Q: The target is an N-acetyltransferase domain-containing protein from Mesorhizobium.

Target sequence: MGGSAATGYVLKRLRPTAQGFDRLKEESRQEGYWMLVRLADGWASGRNIFRKRGEVLFGAWHGDELVGVCGLNIDPYFDDRGQGRVRHLFVSAPHRRKGVGRMLVETVIDRARDYFAVLNTRAPKEAFGFYEGLGFKRMEGEEFVTHRVAFGTGG

Starting minibinder sequence: QKEEQEKKIEKLYKEFKEALEEMKKNGEITAEQEKESLAFFKPYIKKGKFDLETLIDFVYEYLGPYK

A: All structures and outcomes here are computed predictions, not measurements, so real binding may differ.

Q: The first trial makes the binder swaps F40G+D51Y+F58W. What happens?

A: This variant is expected to be a much weaker binder, and it cannot be placed confidently on the target. In the starting binder, F40 in helix 2 rests against target E143 and F144, F58 in helix 3 meets target P76 and Y77, and loop residue D51 grazes target R47. Removing one ring and enlarging another may spoil the fit, but no swap can be singled out. The start remains the working design.

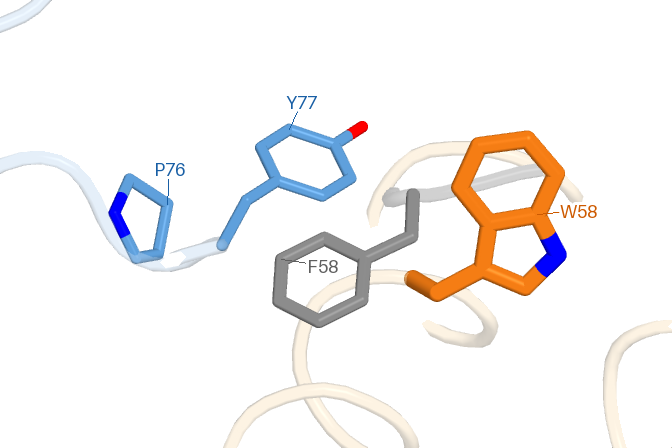
F58W near target P76 and Y77, with the variant laid onto the earlier pose, the old side chain gray, the new one orange and target residues blue. Each close-up shows one of several predicted models, with close polar atoms joined by dashes; some don't hold up in repeat predictions, and the text doesn't count them.

Q: What does E53K do?

A: It is computed to be unfavorable. Binder E53, in helix 3, forms a salt bridge with target R38 and lies against target R47, whereas the lysine variant has no reliable pose. A positive charge is probably repelled by those arginines.

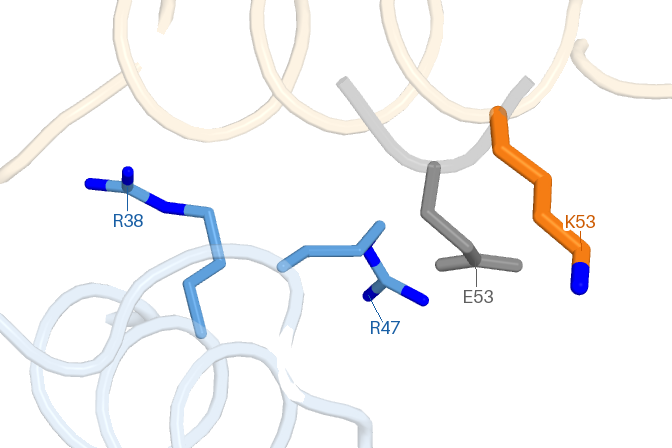
E53K beside target R38 and R47.

Q: And F41L?

A: The result is expected to be a much stronger binder, and it becomes the working design. Leucine in helix 2 packs against target F144, as phenylalanine does. Elsewhere, binder Y62 gains a hydrogen bond to target R85, while binder E61 loses its contacts with target Y77 and a backbone hydrogen bond to target R122. The smaller hydrophobic side chain may let the helices settle better, though the contacts do not explain so large a gain.

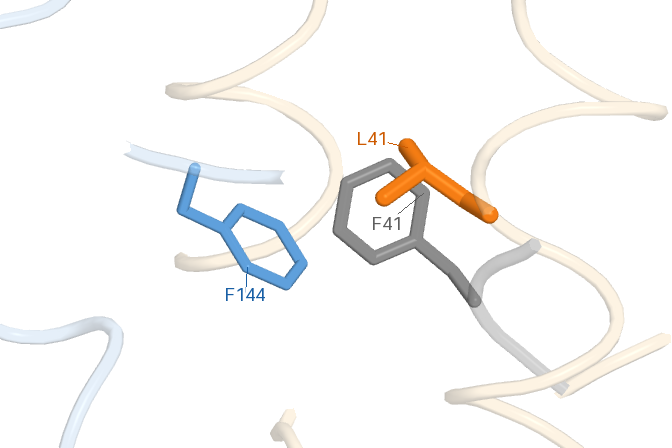
F41L next to target F144.

Q: How does E53Q+F58L+P65E compare with that?

A: It is computed to be strongly unfavorable. Binder Q53 has a hydrogen bond to target R38 in place of the salt bridge. Binder L58 still meets target Y77 and F144, but loses target R122 and the backbone hydrogen bond to Y77. In the binder's tail, E65 reaches target P124 and comes close to the like charge of target E126. Lost charge pairing, reduced packing and repulsion could each contribute.

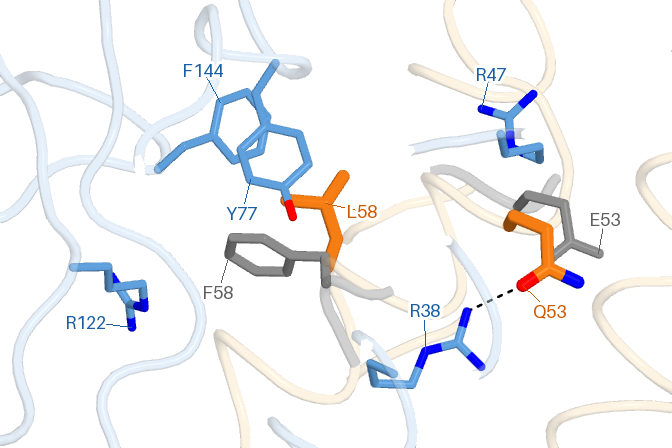
F58L and E53Q with target R38, R47, Y77, R122 and F144.

Q: What comes of N26L+E28N+T54L?

A: This set is computed to be favorable, and it joins F41L in the working design. In helix 3, L54 extends threonine's contact with target Y77 to P76 and adds a backbone hydrogen bond to Y77. Binder loop residue 28 leaves target W34 and, as asparagine, hydrogen bonds to target Y33 and the backbone of target E31. Binder L26 only brushes the target.

The pose shifts too: in binder helix 1, A19 and E22 now meet target W34, and E22 pairs with target R29. The salt bridge from binder E53 to target R38 goes, as does the bond from binder Y62 to target R85. The broader interface plausibly outweighs these losses, but the credit belongs to the set.

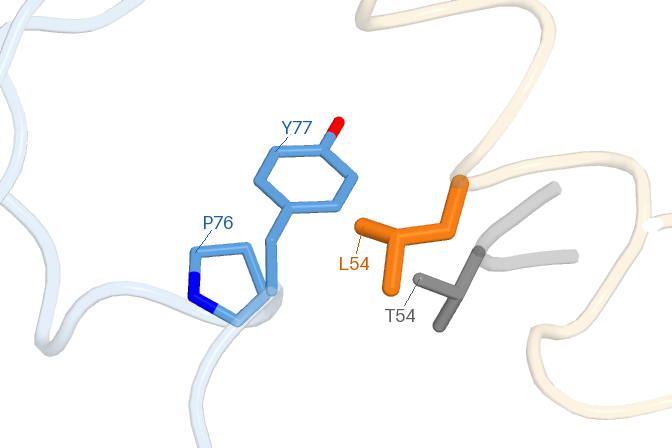
T54L beside target P76 and Y77.

Q: What about D57R?

A: A much weaker binder is expected. Binder D57, in helix 3, forms salt bridges with target R38 and R87. Arginine puts a long, positive side chain between these positive partners, which may be why no dependable pose emerges.

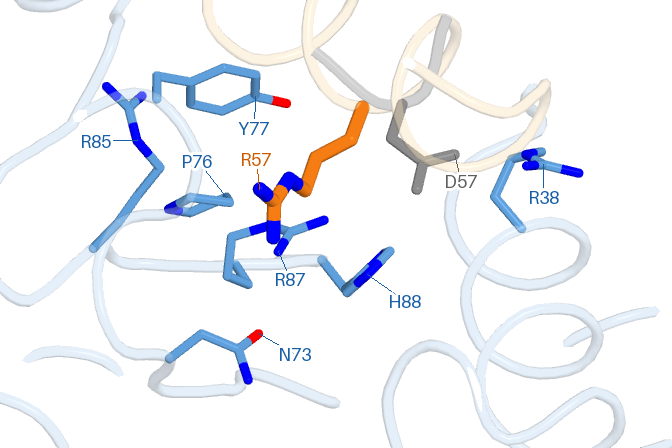
D57R laid onto the earlier pose, among target residues including R38, Y77, R85 and R87.

Q: How does F50D fare?

A: It is computed to be unfavorable. From a binder loop, F50 packs against target Y77 and F144, while aspartate makes no lasting contact. Binder Y44 also loses its packing with F144, although binder L55 gains some. A small, charged group seems a poor substitute for a ring on this aromatic patch.

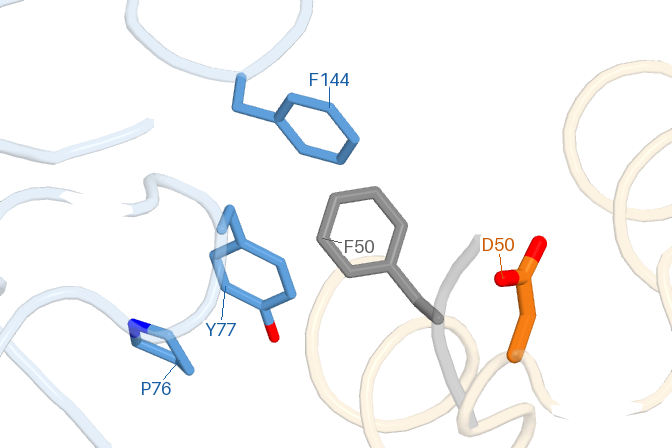
F50D with target P76, Y77 and F144.

Q: What does P65E do by itself?

A: It is expected to make a much weaker binder. In the working design, the tail's P65 nestles against target Y33, F90 and R96. Glutamate merely skims target Y33, L89 and P124. Proline's compact ring probably suits the aromatic surface and steadies the tail in a way that a flexible, charged side chain cannot.

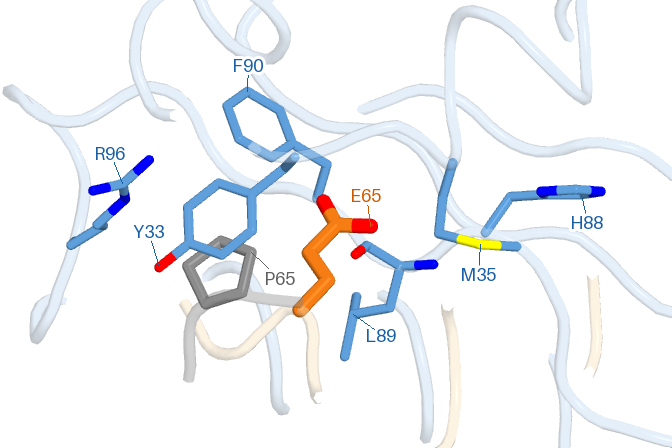
P65E among target residues including Y33, L89, F90 and R96.

Q: And L54F?

A: That swap is computed to be strongly unfavorable. Phenylalanine keeps the contact with target P76 but loses both the packing and the backbone hydrogen bond with target Y77. The pose moves, and binder A19 and E22 lose their contacts at target W34 and R29. The ring may be too bulky or rigid for a site that accommodates leucine.

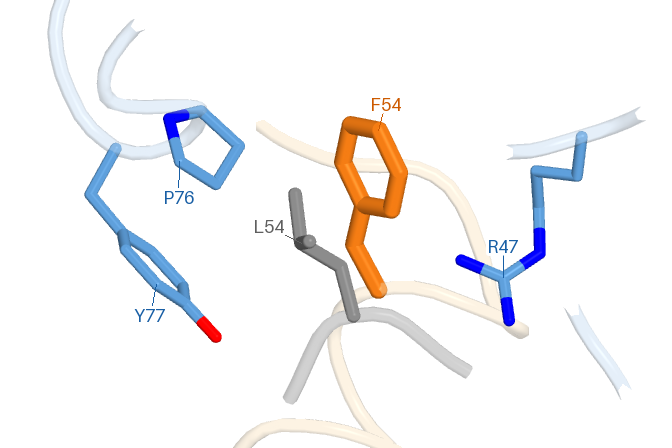
L54F near target R47, P76 and Y77.

Q: What is the outcome of E15K+E53Q+F58L?

A: The variant is expected to be a much weaker binder. Binder position 15, in helix 1, has no stable contact before or after, and Q53 lies against target R47 as glutamate does. Binder L58 loses target R122 and the backbone hydrogen bond to target Y77, and a shifted pose breaks the A19 and E22 contacts of binder helix 1. Losing the ring is a plausible cause, though the charge changes may matter too.

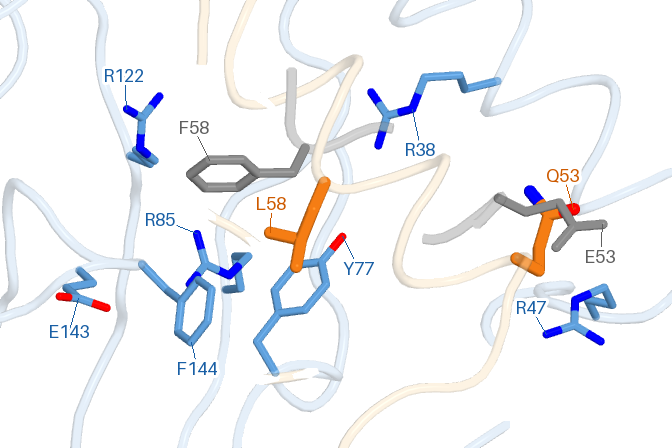
F58L and E53Q amid target residues including R38, R47, Y77 and R122.

Q: How does F40H turn out?

A: It is computed to be unfavorable. Histidine gains a hydrogen bond to target E143 but gives up phenylalanine's packing against target F144. The binder also shifts, losing helix 1 contacts with target R29 and W34. The new polar bond apparently does not repay the lost hydrophobic contact.

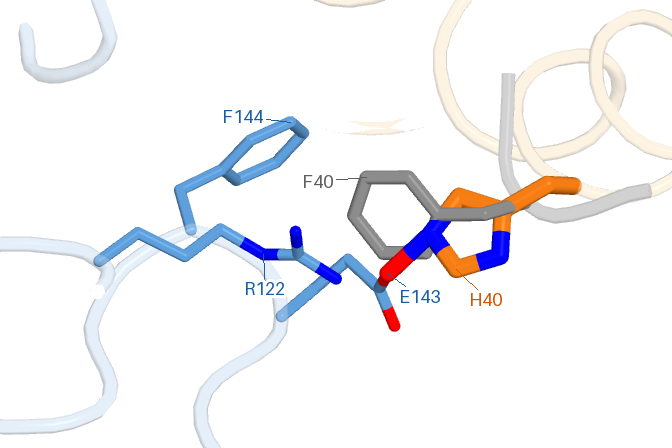
F40H with target R122, E143 and F144.

Q: What about E53Q+F58L+L63P?

A: Together they are computed to be strongly unfavorable. Binder Q53 stays against target R47, and binder L58 keeps the backbone hydrogen bond to target Y77 but again loses target R122. Binder P63 lacks leucine's faint touch on target Y33, and the pose moves at the expense of helix 1 contacts. Proline may distort the end of helix 3. The recurring E53Q+F58L pair is also suspect, but it always comes with another swap.

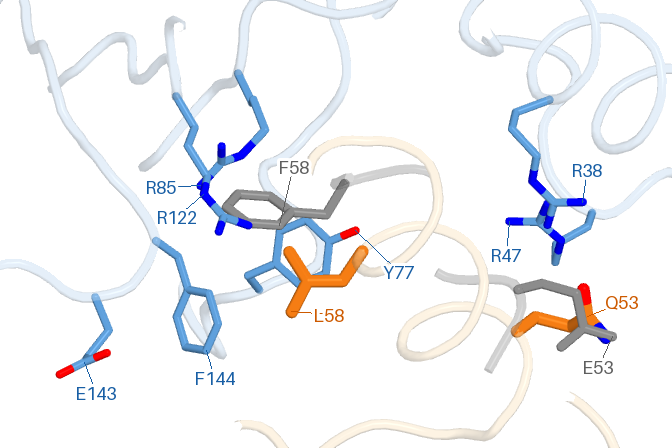
F58L and E53Q near target residues including R47, Y77, R122 and F144.

Q: What happens with N28I+Y44W+D57G?

A: This is expected to be a much weaker binder. Binder I28 trades hydrogen bonds to target E31 and Y33 for packing against target W34. In helix 2, W44 preserves tyrosine's contacts with target E143 and F144. Binder G57 forfeits the salt bridges to target R38 and R87, and the pose shifts. The missing aspartate is a likely contributor, and glycine may also loosen helix 3, but the effects cannot be separated.

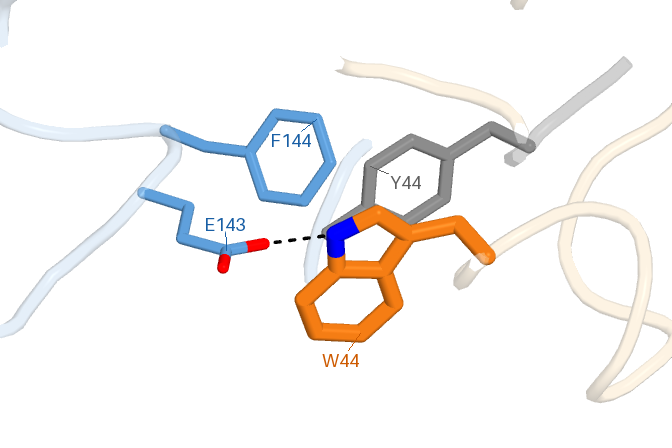
Y44W beside target E143 and F144.

Q: And F50K+L54T+Y62N?

A: The combination is computed to be strongly unfavorable, and its position on the target is uncertain. In the working design, F50 and L54 together cover target P76, Y77 and F144, while binder Y62 lies along target R122, A123 and P124. Each swap puts a more polar side chain at a packing position, which probably erodes the hydrophobic face.

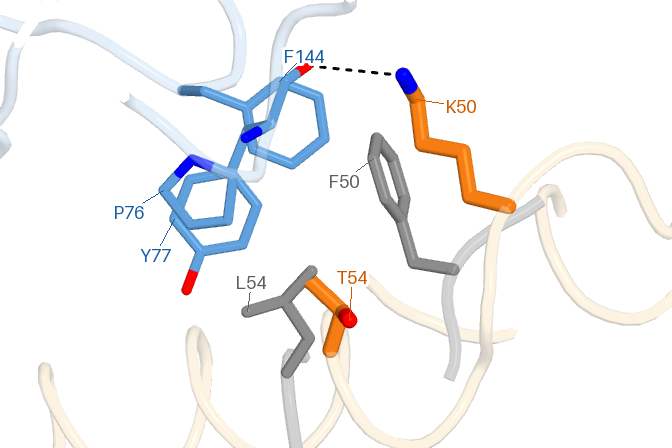
F50K and L54T with target P76, Y77 and F144.

Q: What does D57P give?

A: It is expected to give a much weaker binder, with no trustworthy pose. Proline cannot replace aspartate's salt bridges to target R38 and R87. It also lacks the backbone NH that a helix relies on, so it may kink helix 3.

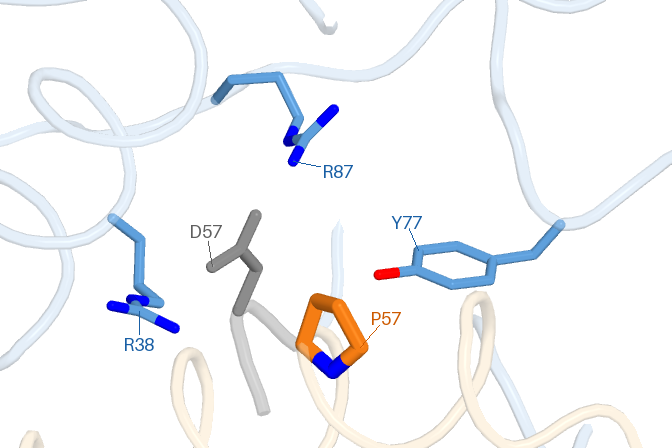
D57P near target R38, Y77 and R87.

Q: How about F50V+D57H+E61L?

A: These swaps are computed to be strongly unfavorable, leaving no clear binding arrangement. They remove the binder ring that meets target Y77 and F144, the aspartate between target R38 and R87, and binder E61, which pairs with R87 and hydrogen bonds to the backbone of target H88. Stripping acids from opposite a basic patch is plausibly costly, though each swap's share is unknown.

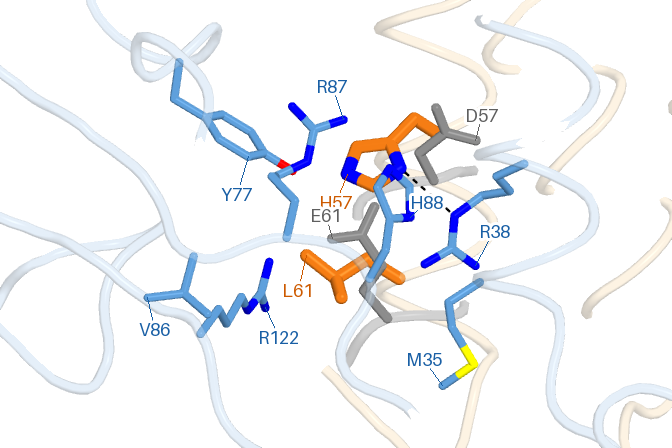
D57H and E61L among target residues including R38, R87 and H88.

Q: What does K42E do?

A: It is computed to be about neutral, and the working design keeps lysine. Neither side chain at this helix 2 position makes a persistent contact with the target, which is probably why reversing the charge matters so little.

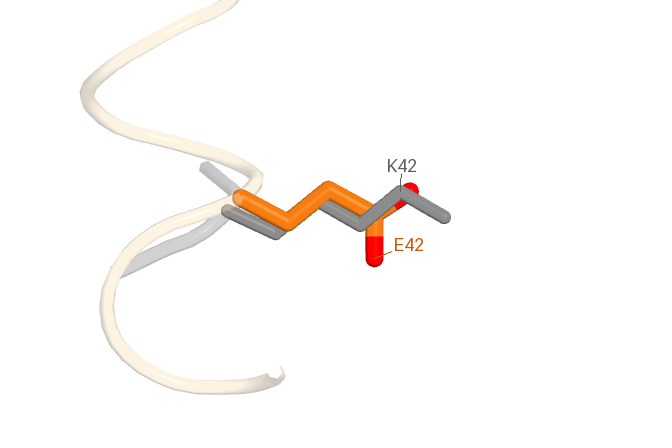
K42E, with no target residue near enough to be drawn.

Q: And D57E?

A: The variant is expected to be a much weaker binder. Glutamate still forms salt bridges with target R38 and R87, so the local contacts do not explain the drop. Farther away, binder E22 loses its hydrogen bond to target W34, and binder M23 loses its packing with target Y33. The extra methylene may nudge the binder out of register, suggesting that length matters here as well as charge.

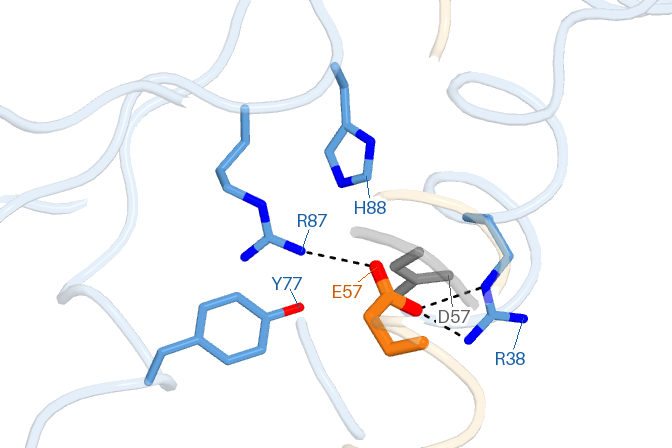
D57E with target R38, Y77, R87 and H88.

Q: What comes of M23S+F58M+E61Y?

A: The set is computed to be strongly unfavorable, and no pose is predicted with confidence. In the working design, M23 in helix 1 rests on target Y33 and W34, F58 meets target Y77, R122 and F144, and E61 pairs with target R87. A shorter side chain, a missing ring and a lost charge could all play a part.

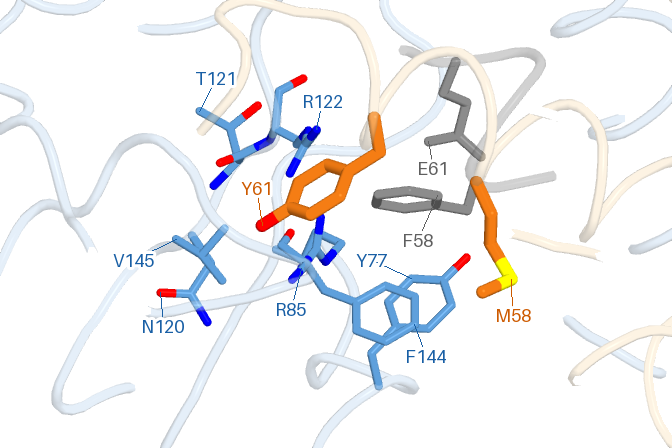
E61Y and F58M laid onto the earlier pose, near target residues including Y77, R85, R122 and F144.

Q: Which design is best overall?

A: It is the working design carrying N26L+E28N+F41L+T54L. It is expected to be a much stronger binder than the start, and its interface is predicted with confidence.

Final sequence: QKEEQEKKIEKLYKEFKEALEEMKKLGNITAEQEKESLAFLKPYIKKGKFDLELLIDFVYEYLGPYK

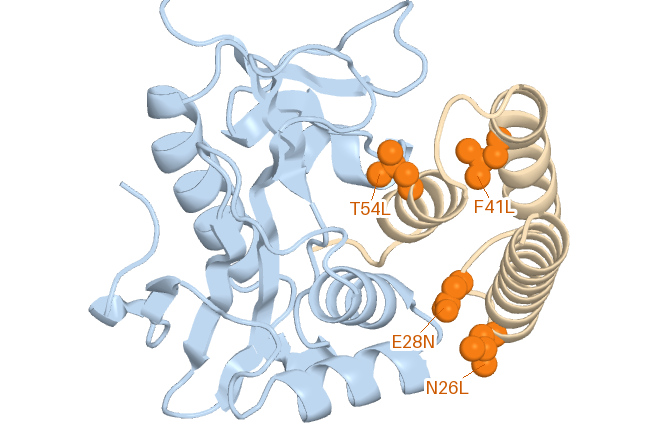
The whole final complex, with the target pale blue, the binder pale orange and the side chains that differ from the start as orange spheres.

Q: What does this target want from a binder?

A: The predictions favor an acidic helix 3 facing target R38 and R87. Aspartate at binder position 57 is the clearest preference, since even glutamate is computed to be strongly unfavorable. Binder E61 appears to support it at target R87 and H88, though it is never swapped alone.

They also favor hydrophobic side chains of the proper size around target P76, Y77 and F144: phenylalanine at binder positions 40 and 50, leucine at 54 and, judging only from combined swaps, phenylalanine at 58. Leucine is preferred to phenylalanine at binder position 41, although it is not among the final design's direct contacts. Around target Y33 and W34, the favored pose uses binder A19, M23, Y60 and P65 for packing, with E22 and N28 supplying polar bonds.

The predictions argue against positive charge at binder positions 53 and 57, acids at 50 and 65, histidine at 40, phenylalanine at 54 and proline at 57. Many unfavorable swaps also cost helix 1 its contacts with target R29 or W34, so the favored side chains are those that fit locally while preserving the pose of the whole binder.